# Side-chain swaps in a minibinder for a COQ10 START domain protein

The target is a coenzyme Q-binding protein COQ10 START domain-containing protein from unclassified Verrucomicrobiota.

Target sequence: MKTAQHEPARSKKPPKPAPTLIDLNADCQSIVVNAPAAETYSSLLRFEELPRFLTSINKIDNVSTNGFSCTSIIDGEESTSDVLIMMRVPDRRIAWQAVSENFRVGVIVLDPLTDGTTRVTVKVRSIIEPVILAGALRQYLRNFKQLVEAAIACERPSSPM

Starting binder: SEEEYKKDREKKKKELKEKIASLDPEKRKIFLEETLADVNFFLEDLKESKENESDDDLSEETKMIYKNFYKLLKMKKKIVLKALAQ

Predicted structure:
Amino acid sequence: MKTAQHEPARSKKPPKPAPTLIDLNADCQSIVVNAPAAETYSSLLRFEELPRFLTSINKIDNVSTNGFSCTSIIDGEESTSDVLIMMRVPDRRIAWQAVSENFRVGVIVLDPLTDGTTRVTVKVRSIIEPVILAGALRQYLRNFKQLVEAAIACERPSSPM
Amino acid sequence: SEEEYKKDREKKKKELKEKIASLDPEKRKIFLEETLADVNFFLEDLKESKENESDDDLSEETKMIYKNFYKLLKMKKKIVLKALAQ
């Protein structure tokens, strides 16, 4: 009775169930970082620091403006892949392509918010199963947020004007 | 500069054609399908960016970056679709 009769009616707002993990696109996740876009972007460009928040990465080599080599552990085995930076827009966007099938292509978008914080959105094309992918992306974003915010808290002097 | 973007695009065009020619037919089909999917991913992202970002907020340098990335993607898509049609 309750399930069929009242959902088509739009005369009042029904109670909403608690949000589910299925509400989010598995391959597109966002977080708000309490830092300006320029500092958030600079942190992304320090590729040698990726292992600090992408915990599957063991090391980064051959860093250049065009990319880097990334060594990960996948299913207990070490794997190295090249990452090419396809496009960058200072303080706003970075796009990459990797030889790895897990995170083959992606884009990170930085949206400055009016309160001086930054919304960081990661969008990827991946063969990883959607529920696992969503969880991994969210955890990577949380780790990145913590790293950036901790660094700024230690280094924030009085702003010169 | 526009000239530097054009030179880079012609270099990548040549490299893509050489890559396609180097593959046996089975691997070539897989490569073309994967490349098309990658290109379409970036093209969709650019479309969403246009819908979500105000042109008033974009510098001329940023507009140039987007324009030339779009040109690169369209060039790759054209080559890939032609090769798949063979």

Every structure and binding outcome described here is a computational prediction, not a measurement.

## Step 1: Lys12Gln + Glu34Gln

Problem: Binder Lys12 has no steady target contact, while Glu34 forms a salt bridge with target Arg104. What happens when both become glutamine?

Solution: Predicted stability is essentially unchanged, and the starting binder remains the running best. Gln34 still rests against Arg104, suggesting that the salt bridge is dispensable.

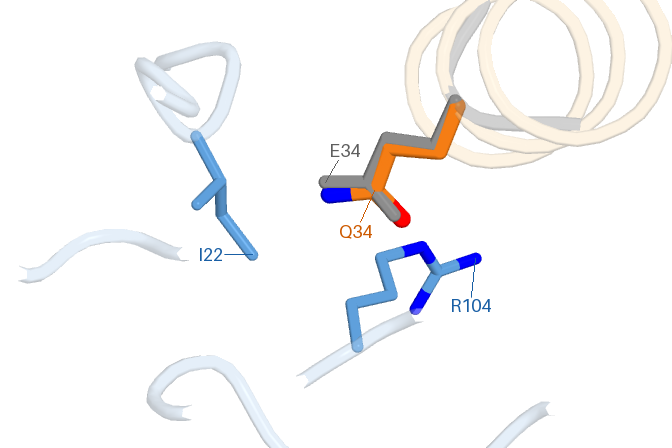
Glu34Gln near target Ile22 and Arg104, with the old side chain gray, the new one orange and target residues blue. The close-ups each come from a single predicted structure, whose polar contacts are dashed; the text counts only contacts that most of the models share.

## Step 2: Glu34Pro + Asp45Pro + Phe69His

Problem: Binder Glu34 pairs with target Arg104, Asp45 pairs with Arg93 and Lys123, and Phe69 touches Met86 and Met87. How do these replacements fare?

Solution: They are strongly disfavored by the calculation, which finds no reliable binding arrangement. Prolines probably disrupt the binder's second helix, though His69 may contribute.

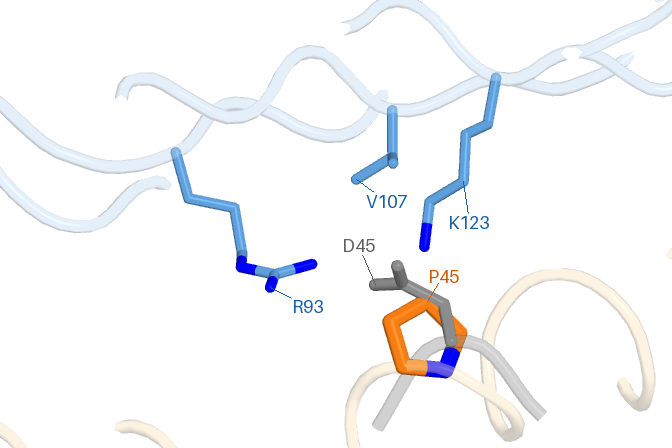
Asp45Pro, overlaid on the earlier pose, beside target Arg93, Val107 and Lys123.

## Step 3: Phe41His + Tyr66Gly + Phe69His

Problem: Binder Phe41 lies across target Val105, Gly106 and Lys123 through Arg125. Tyr66 touches target Met87, Val89 and Arg93, and Phe69 touches Met86 and Met87. What follows from replacing these rings?

Solution: The swaps are predicted to destabilize the complex greatly. No placement is trustworthy, plausibly because both contacting helices lose hydrophobic surface.

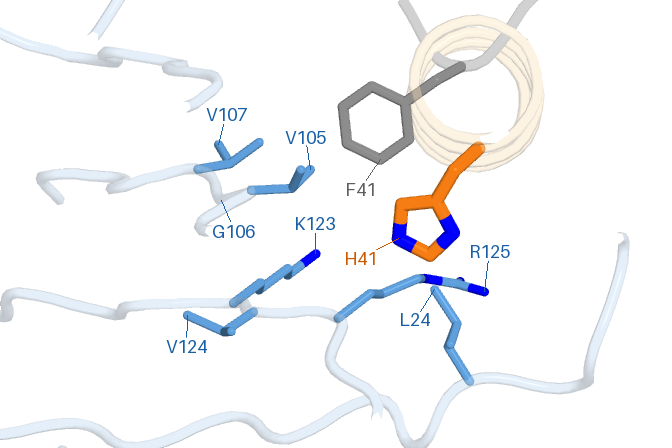
Phe41His with target Val105, Gly106 and Arg125.

## Step 4: Phe41Trp + Phe42Gln + Glu53Thr

Problem: Binder Phe41 covers the target strands around Gly106, Phe42 contacts Met86, Ala95 and Val105, and Glu53 pairs with Arg93. Is this combination favorable?

Solution: It is computed to be unfavorable. Trp41 keeps the old contacts, but Gln42 retains only Val105 and Thr53 disengages. Reduced packing and the lost charge pair may both matter.

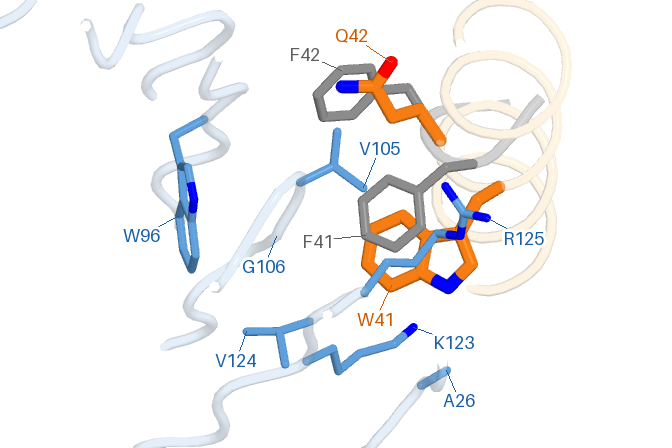
Phe41Trp + Phe42Gln near target Trp96, Val105 and Arg125.

## Step 5: Glu34Gln + Asp38Trp + Phe42Ile

Problem: Binder Glu34 and Asp38 pair with target Arg104; Asp38 also pairs with Arg125 and hydrogen-bonds to Gln97. Phe42 sits against target Met86, Ala95 and Val105. How does the complex respond?

Solution: The calculation disfavors the swaps. Trp38 reaches Met86, Ile42 keeps only Ala95, and the binder shifts, loosening its third helix's contacts. Tryptophan may be too bulky here.

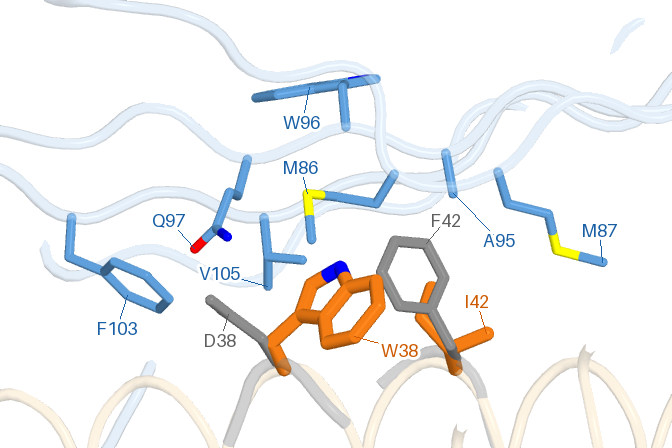
Asp38Trp + Phe42Ile near target Met86, Ala95 and Val105.

## Step 6: Glu34Gln + Ala37His + Ser49Gln

Problem: Binder Glu34 pairs with target Arg104, Ala37 grazes Arg125, and Ser49 hydrogen-bonds to Arg93. What do these polar replacements do?

Solution: Together they are predicted to stabilize the complex, and this becomes the running best. Gln34 adds target Leu21, Gln49 lies against Arg93, and Phe42 gains Trp96 and Gln97, while His37 makes no lasting contact. Broader packing may explain the gain, but no swap is isolated.

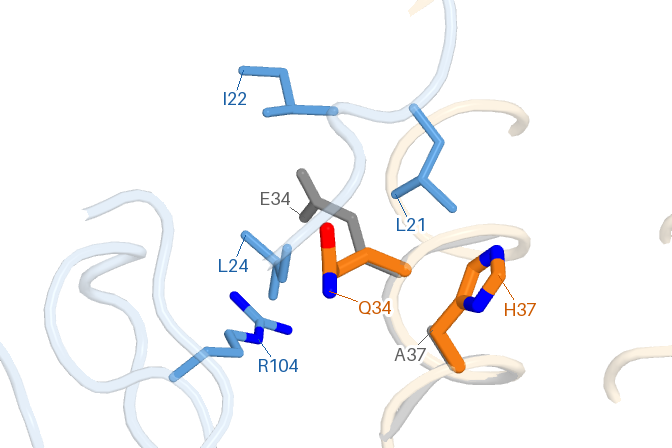
Glu34Gln + Ala37His near target Leu21, Leu24 and Arg104.

## Step 7: His37Val + Phe42Leu

Problem: Binder His37 lacks a steady partner, whereas Phe42 touches target Met86, Ala95 through Gln97, Val105 and Val107. How do aliphatic side chains compare?

Solution: The pair is computed to be unfavorable. Val37 meets target Arg125, but Leu42 holds only Val105, probably filling the site less well than a flat ring.

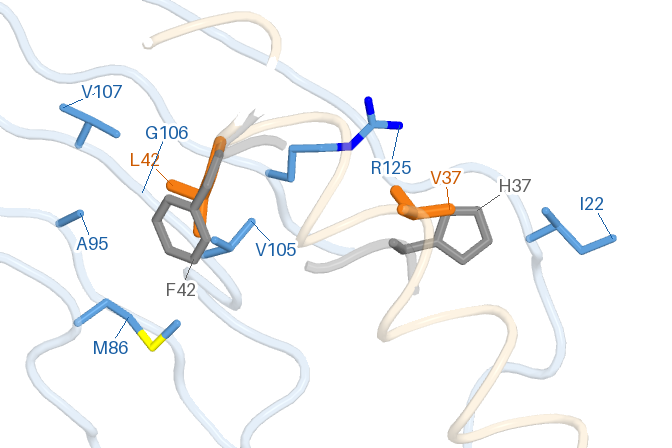
His37Val + Phe42Leu near target Ala95, Val105 and Arg125.

## Step 8: Glu26Asp + Glu33Tyr + Lys76Glu

Problem: Binder Glu26 brushes target Lys16, Glu33 has no steady contact, and Lys76 skims Met86. What is the effect of these swaps?

Solution: The calculation is indifferent, so the running best stands. Asp26 reaches target Pro19 and Tyr33 takes over Leu21 from Gln34. These peripheral contacts apparently add little.

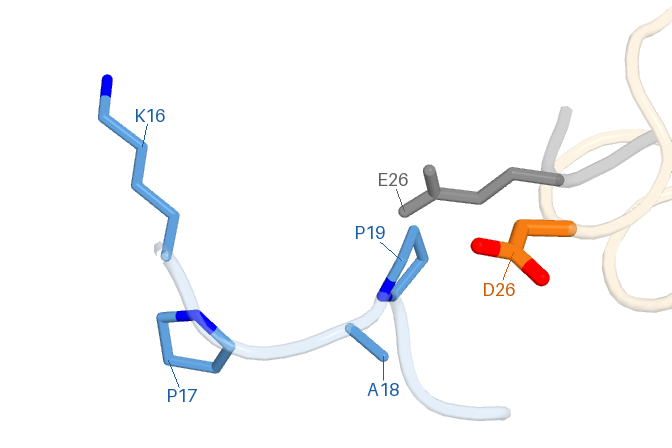
Glu26Asp beside target Lys16 through Pro19.

## Step 9: Asp38Gln + Gln49Asp + Phe69Tyr

Problem: Binder Asp38 engages target Gln97, Arg104 and Val105, Gln49 leans on Arg93, and Phe69 contacts Met86 and Met87. Which way does predicted stability move?

Solution: The swaps are predicted to destabilize the complex substantially, although Asp49 pairs with target Arg92 and Arg93. Tyr69 keeps its partners, but Gln38 loses Arg104 and Val105, and Phe42 loses Trp96 and Gln97. The longer residue 38 may disturb central packing.

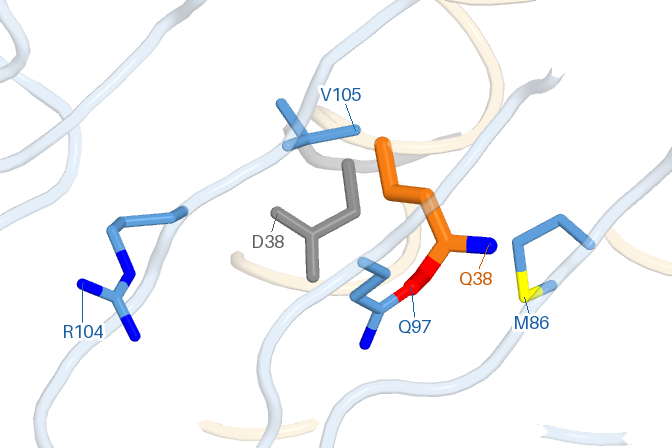
Asp38Gln with target Gln97, Arg104 and Val105.

## Step 10: Asp38Arg + Tyr66Glu

Problem: Binder Asp38 pairs with target Arg104, while Tyr66 touches Met87 and Val89 and hydrogen-bonds to Arg93. What do these charge changes bring?

Solution: This variant is disfavored by the calculation. Arg38 contacts target Gln97, Phe103 and Val105, but Glu66 only grazes Val89. Losing the tyrosine's packing is a likely cost, as is placing a long, positive side chain near target arginines.

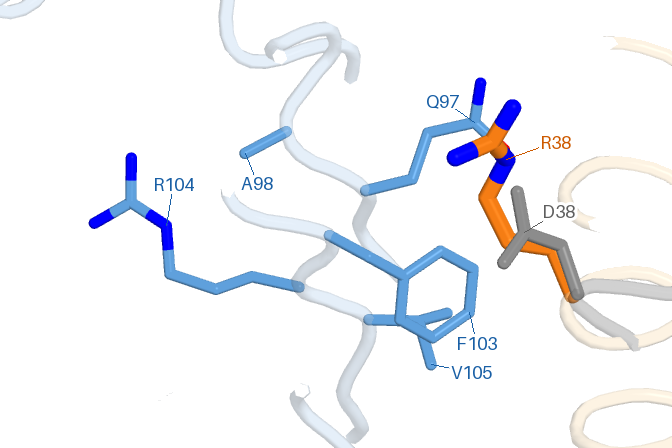
Asp38Arg with target Gln97, Phe103 and Arg104.

## Step 11: Glu26Gln + Asp45Glu + Glu53Asp

Problem: Binder Glu26 brushes target Lys16, Asp45 pairs with Arg93 and Lys123, and Glu53 sits near the like-charged Asp111. Do these swaps matter?

Solution: They are computed to be roughly neutral and are not kept. Glu45 preserves its salt bridges, suggesting that either acid serves. Asp53 pairs with target Arg92 and Arg93, perhaps offset by slightly reduced packing at Gln34 and Phe41.

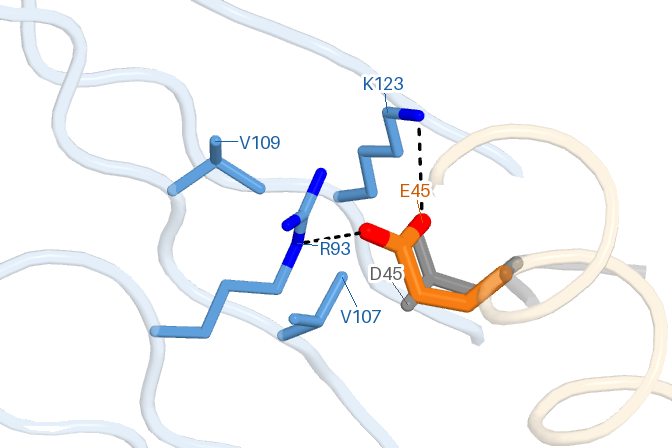
Asp45Glu with target Arg93, Val107 and Lys123.

## Step 12: Phe41Tyr + Phe42Leu

Problem: Binder Phe41 spans target Val105 through Val107 and Lys123 through Arg125, and Phe42 covers the patch around Ala95. How does this pair fare?

Solution: It is computed to be highly unfavorable. Tyr41 hydrogen-bonds to the target backbone at Lys123 and Val124, but the binder shifts and Leu42 keeps only Met86 and Val105. The new bonds seemingly cannot repay the lost packing.

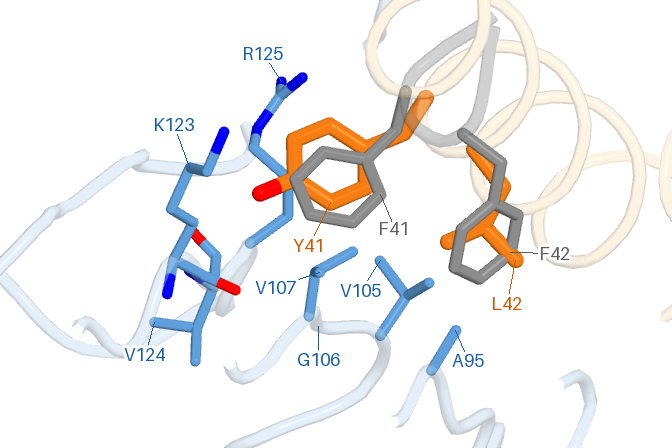
Phe41Tyr + Phe42Leu near target Ala95, Val105 and Lys123.

## Step 13: Asp38Glu + Phe41Tyr + Phe69Trp

Problem: Binder Asp38 pairs with target Arg104, Phe41 lies over Gly106, and Phe69 meets Met86 and Met87. What happens when each grows?

Solution: The enlargement is predicted to destabilize the complex. Tyr41 bonds to the target Lys123 backbone and Trp69 keeps both methionines, but Glu38 loses Arg104 and Phe42 loses Trp96 and Gln97. Extra bulk may prevent close seating.

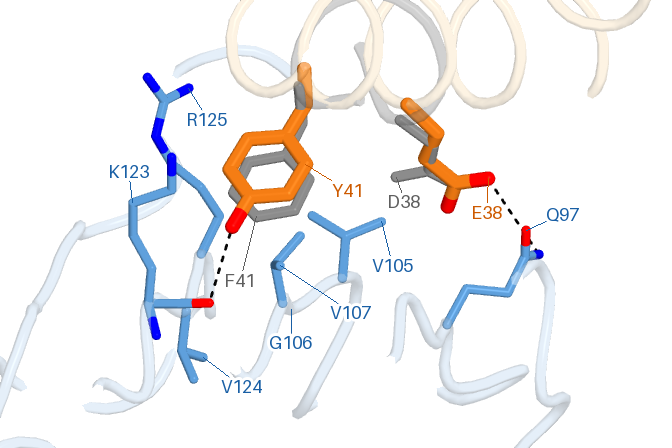
Asp38Glu + Phe41Tyr near target Gln97, Val105 and Lys123.

## Step 14: Asp38Phe + Phe41Met + Phe42Tyr

Problem: Binder Asp38, Phe41 and Phe42 all touch target Val105, and Asp38 also bonds to Gln97 and Arg104. What does rearranging this cluster do?

Solution: The calculation strongly disfavors it. Phe38 reaches target Phe103, Tyr42 hydrogen-bonds to the Trp96 and Gln97 backbone, and Met41 gives up Val107 and Val124. The contacts alone do not explain so large a penalty.

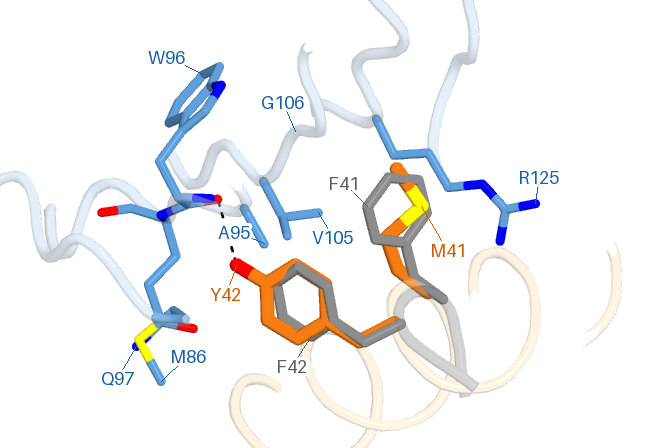
Phe41Met + Phe42Tyr near target Trp96, Gln97 and Val105.

## Step 15: Phe41Trp + Asp45Asn + Lys76Asn

Problem: Binder Phe41 covers the target strands around Gly106, Asp45 pairs with Arg93 and Lys123, and Lys76 skims Met86. What is the outcome?

Solution: The combination is predicted to destabilize the complex severely. Trp41 retains the old contacts, while Asn45 forms no salt bridges and scarcely reaches Lys123. The missing charge is a likely cause, though tryptophan's size may contribute.

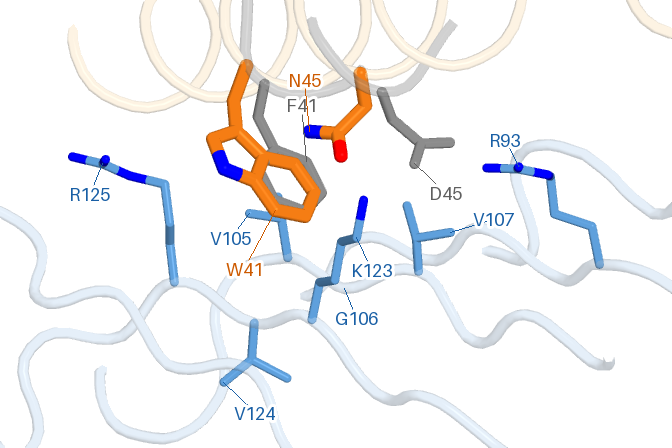
Phe41Trp + Asp45Asn near target Arg93, Val107 and Lys123.

## Step 16: Asp38Ala + Phe42His

Problem: Binder Asp38 hydrogen-bonds to target Gln97 and pairs with Arg104, and Phe42 covers the patch including Met86, Ala95 and Val105. How do smaller residues fare?

Solution: The pair is favored by the calculation and becomes the running best. Ala38 nestles against target Gln97, Phe103 and Val105, while His42 keeps Met86, Ala95 and Val105 and takes over the Gln97 hydrogen bond. Binder Phe31 and Gln34 now reach target Val99, and Gln34 bonds to the Ser100 backbone. The swaps may cooperate, with alanine making room and histidine supplying a polar ring.

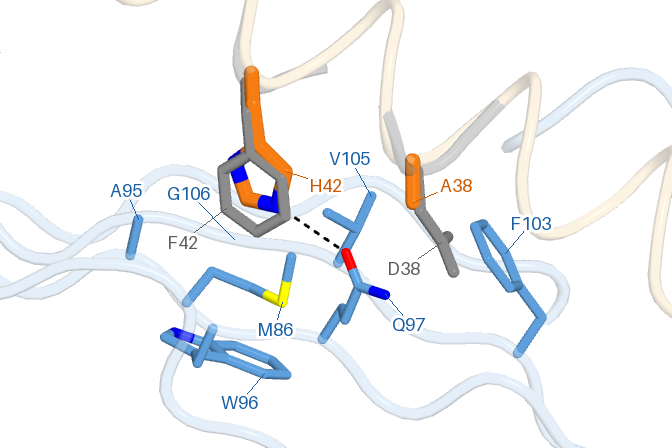
Asp38Ala + Phe42His near target Ala95, Gln97, Phe103 and Val105.

## What this target wants

The best design carries Glu34Gln + Ala37His + Asp38Ala + Phe42His + Ser49Gln. Its interface is confidently modelled, and it is computed to be far more favorable than the starting binder.

Final binder: SEEEYKKDREKKKKELKEKIASLDPEKRKIFLEQTLHAVNFHLEDLKEQKENESDDDLSEETKMIYKNFYKLLKMKKKIVLKALAQ

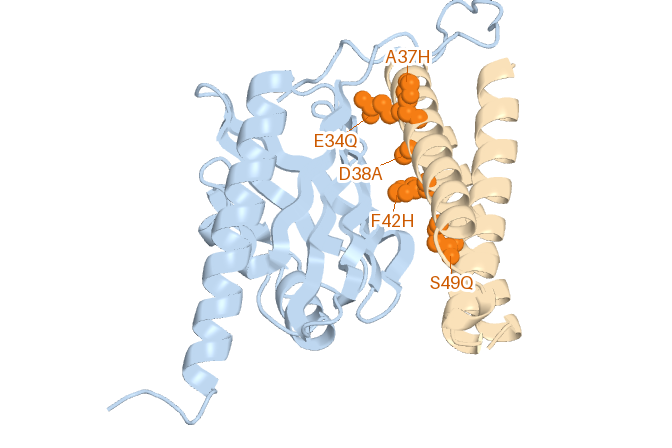
The final complex, with the target pale blue, the binder pale orange and side chains differing from the start as orange spheres.

The predictions favor a closely fitted center on the binder's second helix: Phe41 across the target strands around Gly106, with small Ala38 beside His42 at target Gln97 and Val105. Nearby, binder Gln34 and His37 meet target Phe103. On the third helix, the predictions favor keeping Tyr66 and Phe69 against target Met86, Met87 and Val89.

They also favor an acid at binder position 45, facing target Arg93 and Lys123. Binder Glu44, Glu48, Gln49 and Glu53 line the same basic area, whereas salt bridges to target Arg104 appear dispensable.

Since the swaps come in groups, individual blame is uncertain. Still, the predictions favor avoiding helix prolines, side chains larger than aspartate at binder position 38, aliphatic residues at 42, loss of charge at 45, and the tested replacements for the rings at 41, 66 and 69.